A binder for this site on the UPF0113 domain-containing protein from a Desulfurococcaceae archaeon faces a mixed chemical problem: hydrophobic side chains lie among charged residues and polar backbone groups, and covering the former means compensating the latter for any water they lose.

Target: MPSEKERLELKTGKTPLKLVLKLKSTIRDLYGVDPDKYIPLNTRLTCIDSFCIIHSEIPSTRGLRLSNLRIIYEGSWLGVYVKRTALPSISLARRILQEHGLRSAILVSDQGVKAFLYGNDILPQSVIKIYPSSTGIYTVIDSSDQEVIGFSKWSSRRKVYVNIYDLGIFLRILG

Starting 65-residue minibinder: GYVVFEVDGVKVILYKDKDGNISAAYEIADNLSEETVEKLKEKMKKFKDENKELYLFLIALLRRQ

In silico complex, binder last:
């Protein structure tokens, strides 16, 4: 008999209010902006295993019906929930930093970027410039092209910037 | 509006809002092989520059079929 193919099913639902508030608090603390301008109260949470995205709703998607259609997600990607941390999406962080200037960020050397994108922590010697953070969470920026590539948290005990979320996760965990 | 990527009878449909941002993603497939995913990855490569995070996420989802 031919083998059956299993399709991955995404688990989606209304984002718990506590998680929405945590995302808003993170945005306010990182960037000093009004999070209500970016994050609506009613959002959706879509998860694969322990990786979740937080996204807005789209009112007009209900009527689309095609044979074998799978909805991957709907709405604008607002944030992620990973390692028990609520963070803005990399695209939202980039937008906020473009609009308001660099803050709560570290610019990282090519060597540090390579390590970070493989899931490793960032050593202080790889940090070229620091824009201070009151929470110890930093937006990680590739110094070579100024692109946001993830988030880290300073650990005073370990003397490193701990990798919380990076673009390479999609190749390691999901790919 | 919608943007469609198609290869080997598989379609990936992306909805762009009025600002040009991707705000929905759908897949239409009966059979999705790793070879087909690699072809889709290449066809979608120009979208990578628009939103690298979403591009990588979509490819990862396609591979977990």

Every structure and binding effect here is computed rather than measured. Mutated residues always belong to the binder, and each design is compared with its parent, the best design so far.

Problem: L54, in binder helix 2, rests against target Y73 and W77. True or false: L54→Y strengthens binding.

Solution: False; predicted binding gets weaker. Tyrosine keeps both neighbours, but binder E53 loses a hydrogen bond and binder R64 its salt bridge, so the larger ring may nudge the helix.

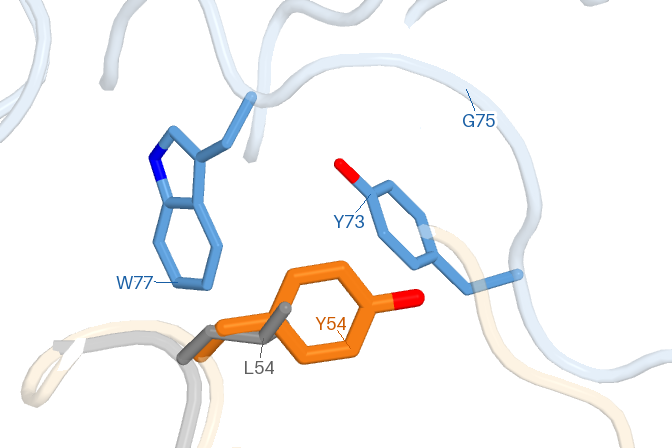
L54→Y beside target Y73 and W77, with the old side chain gray, the new one orange and target residues blue. Dashes in these pictures mark polar contacts in a single prediction; the text follows the consensus of the predictions, so the two can differ.

Problem: In strand 3, I22 grazes target Y73 and G75, and I28 meets target L66 and L69. In helix 2, E53 hydrogen-bonds to target I90, S91 and Y165, and L56 covers target L167 and F170. Does I22→L + I28→L + E53→S + L56→I hold on more tightly?

Solution: Seemingly not; its predicted grip loosens greatly, and no reliable binding arrangement emerges. Serine is probably too short to replace glutamate, though any of the mutations could contribute.

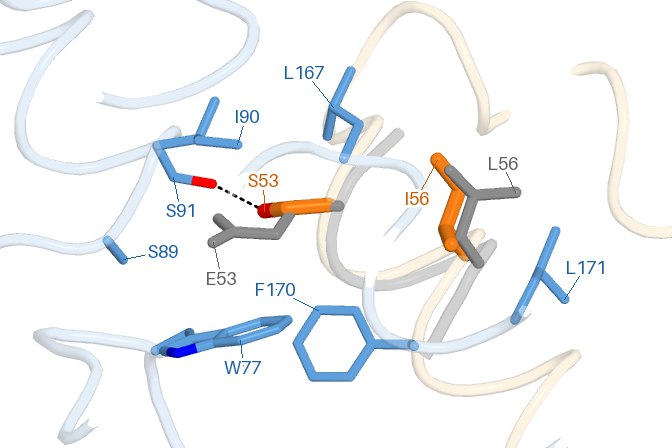
E53→S and L56→I near target I90, S91, L167 and F170.

Problem: S23 pairs its backbone with target G75, loop residues L32 and S33 have no lasting contacts, and L56 meets target L167 and F170. Is S23→V + L32→F + S33→A + L56→N an upgrade over the parent?

Solution: No, it's a large predicted downgrade, with the binder's placement uncertain. Putting polar asparagine on a hydrophobic patch is one possible cause.

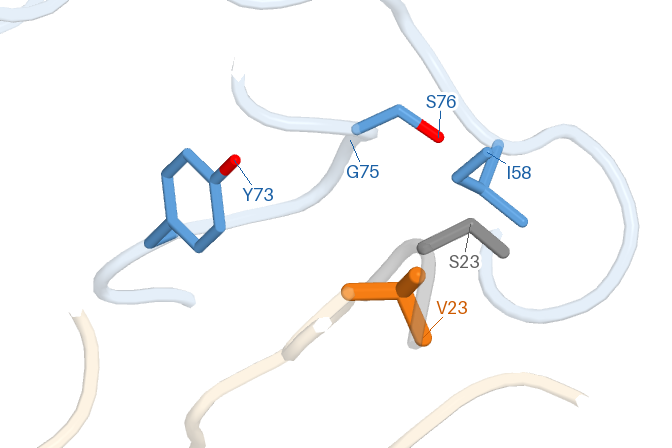
S23→V near target Y73, G75 and S76.

Problem: S23 and A25 pair with the target backbone at G75, I72 and Y73, while K52 touches target L167. R64 lies against target L8 and L174 and forms a salt bridge with target D49. Is the effect of S23→Q + A25→L + K52→M + R64→Y on affinity positive, negative, or null?

Solution: Negative, as modelled. The binder shifts, Q23 and L25 disengage, and M52 only grazes target L167. Y64 hydrogen-bonds to the target's L8 backbone, apparently too little compensation.

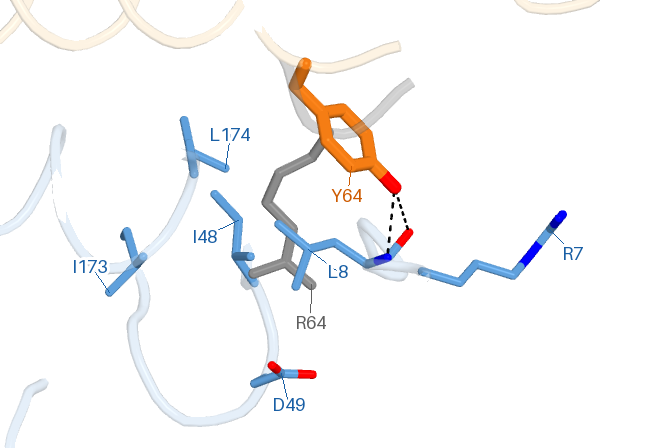
R64→Y near target L8, D49 and L174.

Problem: E27, in strand 3, shares a backbone hydrogen bond with target R70. Does E27→N still hold on as well as before?

Solution: Yes, about as well in the prediction, and the parent stays. N27 merely brushes target N68 and L69, but a new backbone bond between binder A24 and target I72 may offset the lost one.

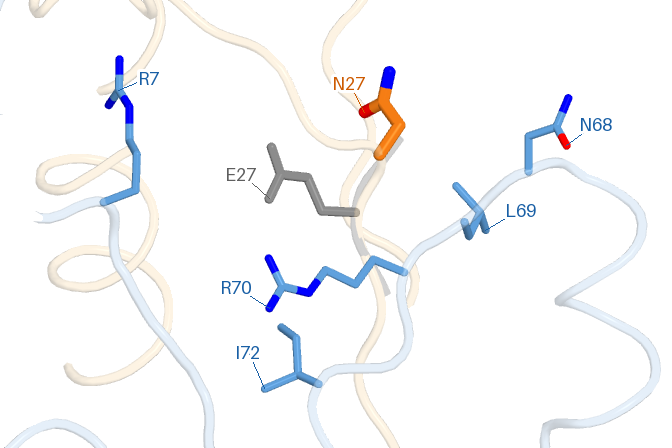
E27→N near target N68, L69 and R70.

Problem: A25 and E27 pair with the target's R70–Y73 strand, and R64 bridges to target D49. F57, in helix 2, nestles among target I48, F51, I53, W77, F170 and L174. True or false: A25→E + E27→D + F57→Q + R64→K strengthens binding.

Solution: False; predicted binding gets much weaker, with no dependable complex. Removing the ring from that hydrophobic pocket is a plausible cause, though untested alone.

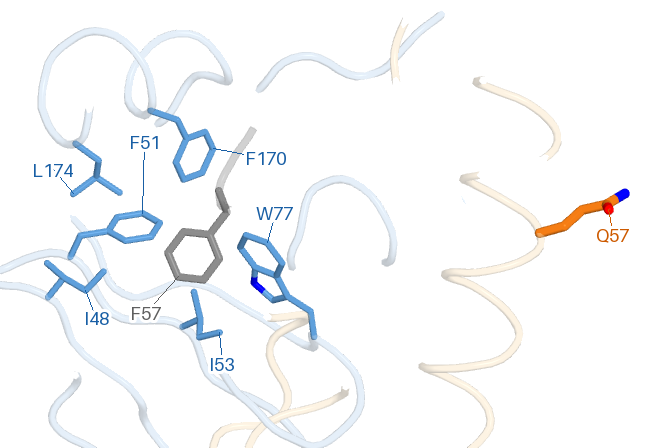
F57→Q, overlaid on the parent's pose, among target F51, I53, W77 and F170.

Problem: R64, at the end of helix 2, contacts target L8, L174 and D49. Does R64→Y alone hold on more tightly?

Solution: Seemingly not; its modelled grip loosens. Tyrosine still touches both leucines but cannot form the salt bridge, and binder F57 loses target L174. Either loss may matter.

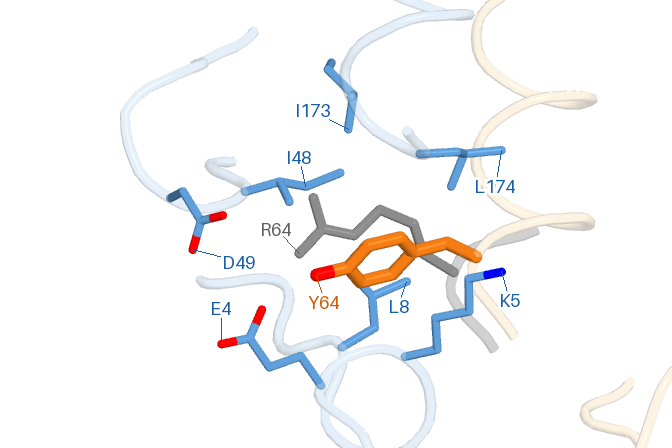
R64→Y beside target L8, D49 and L174.

Problem: F57 occupies the hydrophobic pocket around target W77 and F170. Is F57→Y an upgrade for binding?

Solution: Yes, it's a predicted upgrade and becomes the parent. Tyrosine keeps most pocket contacts, trading target L174 for Y73. It probably preserves the aromatic fit while reaching a little farther.

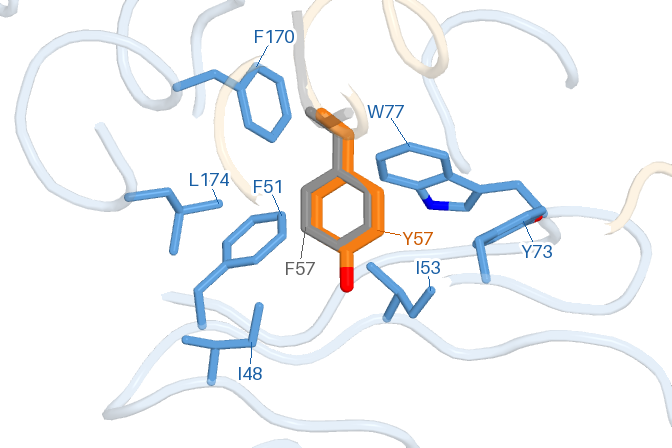
F57→Y among target I53, Y73, W77 and F170.

Problem: R63, in helix 2, only skims target L171. Is the effect of R63→L on affinity positive, negative, or null?

Solution: Strongly negative, by prediction. Leucine finds no stable partner. Binder L61 loses target I48, while binder Y57 gains a hydrogen bond to target I72. These small changes do not explain so large a drop.

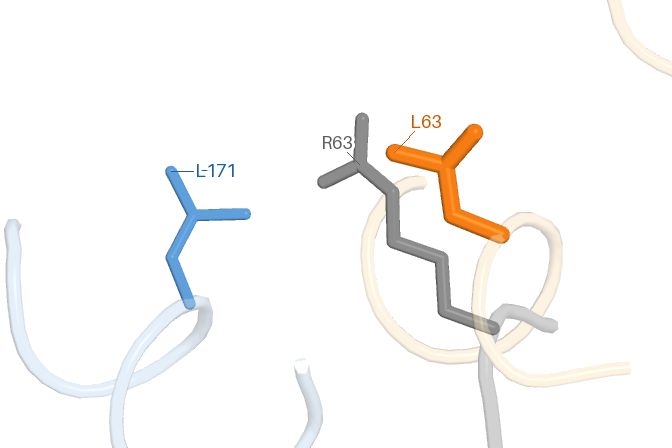
R63→L near target L171.

Problem: R64 offers a positive charge to target D49 and leans on target L8 and L174. Does R64→D still hold on as well as before?

Solution: No, it is predicted to hold on far less well. Aspartate touches and hydrogen-bonds to target L8 but loses the other two partners. Being short and negative may explain why it costs more than tyrosine does.

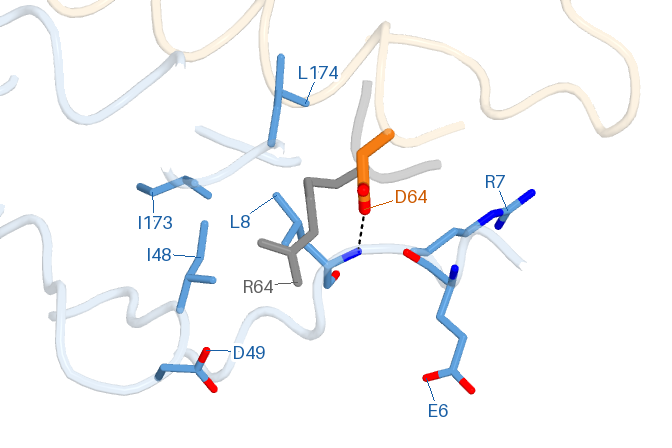
R64→D near target L8, D49 and L174.

Problem: Strand 3 sits differently in the current parent, with A25 against target I71. True or false: A25→Q strengthens binding.

Solution: False; computed binding gets weaker. The binder shifts and gains backbone bonds, yet glutamine makes only glancing contacts around target T61 and I71. The longer side chain may fit poorly in this setting.

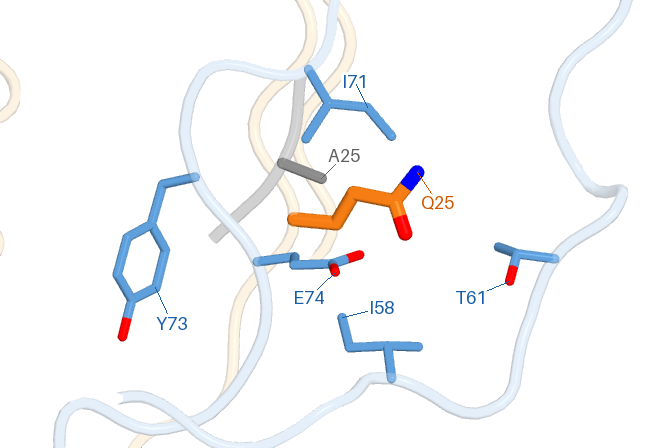
A25→Q near target T61, I71 and Y73, with the parent overlaid on the new pose.

Problem: Along helix 2, K52 meets target L167, E53 bonds to target I90, S91 and Y165, L61 touches target L8, I48 and I72, and R63 skims target L171. Does K52→R + E53→Q + L61→Q + R63→S hold on more tightly?

Solution: Seemingly not; its predicted grip loosens sharply, leaving no trustworthy placement. Losing the charge at 53 or the hydrophobic side chain at 61 could contribute, but the effects cannot be separated.

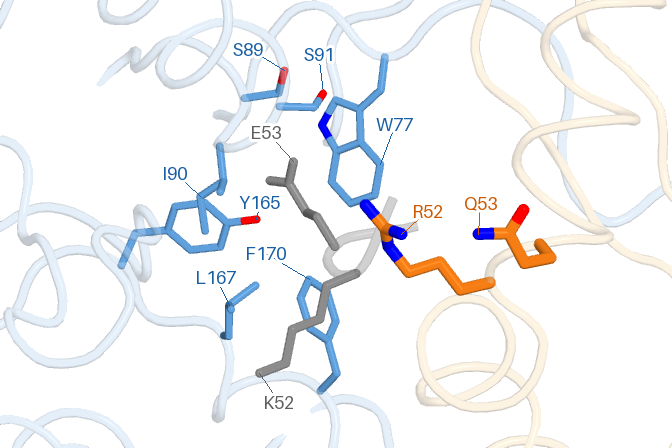
E53→Q and K52→R, overlaid on the parent's pose, near target S91, Y165 and L167.

Problem: I28, in strand 3, now touches target N68 and bonds to its backbone. Is I28→V an upgrade over the parent?

Solution: No, it's a large predicted downgrade. Valine disengages, the binder moves, and binder E53 loses its bond to target I90. Trimming one carbon seems to disturb even distant contacts.

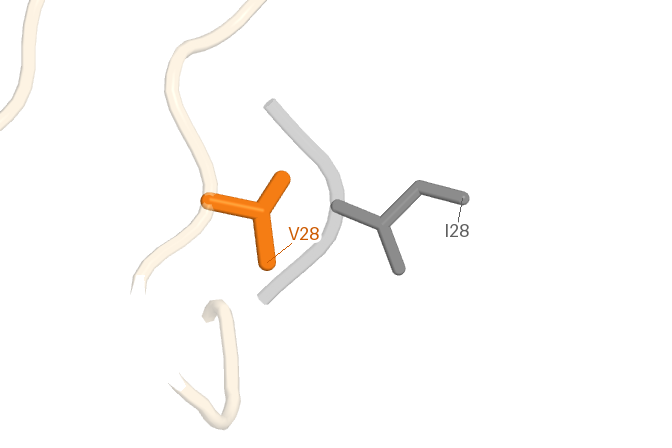
I28→V, with the parent overlaid on the new pose and no target residue near enough to draw.

Problem: E53 tucks against target W77 and F170, hydrogen-bonding to target Y165 and the backbone of I90 and S91. Is the effect of E53→D on affinity positive, negative, or null?

Solution: Strongly negative in the prediction, which yields no convincing complex. Aspartate keeps the charge but is one methylene shorter, suggesting that reach is essential here.

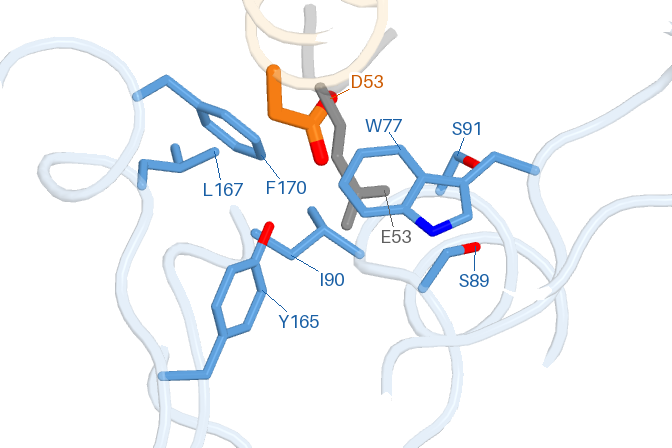
E53→D near target I90, S91 and Y165.

Problem: S23, in strand 3, now rests against target E74. Does S23→F still hold on as well as before?

Solution: No, it is expected to hold on less well. The ring meets target L64 and I71 instead, hydrophobic contacts that leave the decline unexplained.

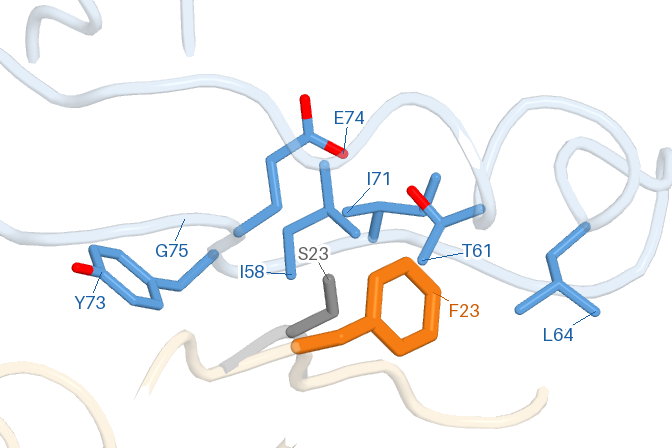
S23→F near target L64, I71 and E74.

Problem: A25 touches target I71, Y26 bonds to target R70 and touches I72, I28 pairs with target N68, and loop residue N51 grazes target S91. True or false: A25→Q + Y26→L + I28→V + N51→D strengthens binding.

Solution: True, predicted binding improves, and all four mutations carry forward. Strand 3 slides, pairing L26 with target I72 and Y73, and V28 with target R70. Q25 hydrogen-bonds to target T61, and D51 to target S91. Since A25→Q and I28→V each hurt alone, they probably depend on the accompanying changes.

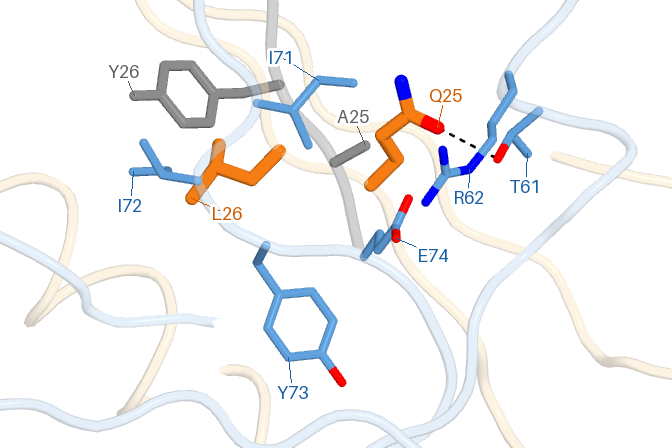
Y26→L and A25→Q near target T61, I72 and Y73, with the parent overlaid on the new pose.

Problem: L58, in helix 2, lies against target Y73. Does L58→F hold on more tightly?

Solution: Seemingly yes; predicted binding improves, making this the parent. Phenylalanine keeps the same partner, perhaps offering the tyrosine ring a broader surface.

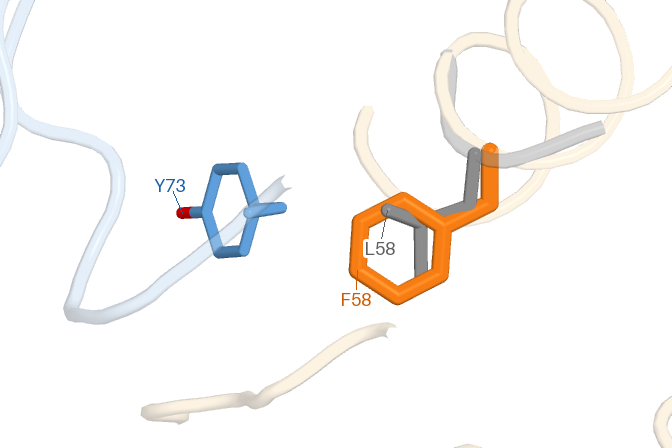
L58→F beside target Y73.

Problem: Loop residue G9 brushes target L69, L26 pairs with target I72 and Y73, and L54 and F58 both touch target Y73, with L54 also reaching target W77. Is G9→A + L26→I + L54→F + F58→R an upgrade?

Solution: No, it's a steep predicted downgrade, with no reliable docking. Crowding at 54 would fit the earlier tyrosine result, and charge at 58 may also hurt, but neither is isolated.

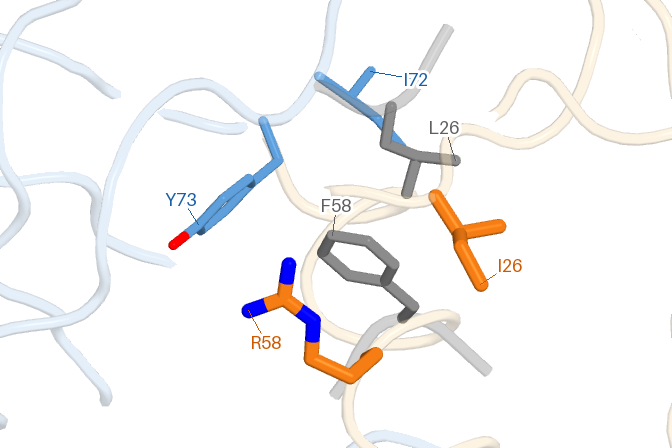
L26→I and F58→R, overlaid on the parent's pose, beside target I72 and Y73.

The best design carries A25→Q + Y26→L + I28→V + N51→D + F57→Y + L58→F and is predicted to bind far better than the start.

Final sequence: GYVVFEVDGVKVILYKDKDGNISAQLEVADNLSEETVEKLKEKMKKFKDEDKELYLYFIALLRRQ

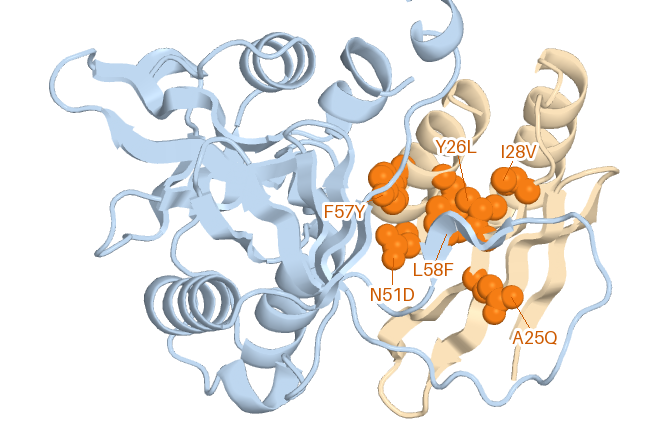
The final complex, with the target pale blue, the binder pale orange and mutated side chains as orange spheres.

The predictions favor a binder that combines a largely hydrophobic helix face with a paired strand. On the helix, they prefer glutamate at 53 to reach target I90, S91 and Y165, tyrosine at 57 in the pocket by target W77 and F170, and leucine at 54 and phenylalanine at 58 against target Y73. Binder L56, A60 and L61 complete this face, though none is tested alone. Arginine is favored at 63 and 64, even though the final model lacks the salt bridge to target D49. On the strand, binder positions 24, 26 and 28 bond to the target backbone between R70 and G75, with Q25, L26 and V28 favored as a set alongside D51.

The predictions disfavor shortening binder E53, enlarging 54 to tyrosine, placing phenylalanine at 23 or an acid at 64, and introducing Q25 or V28 without their companions.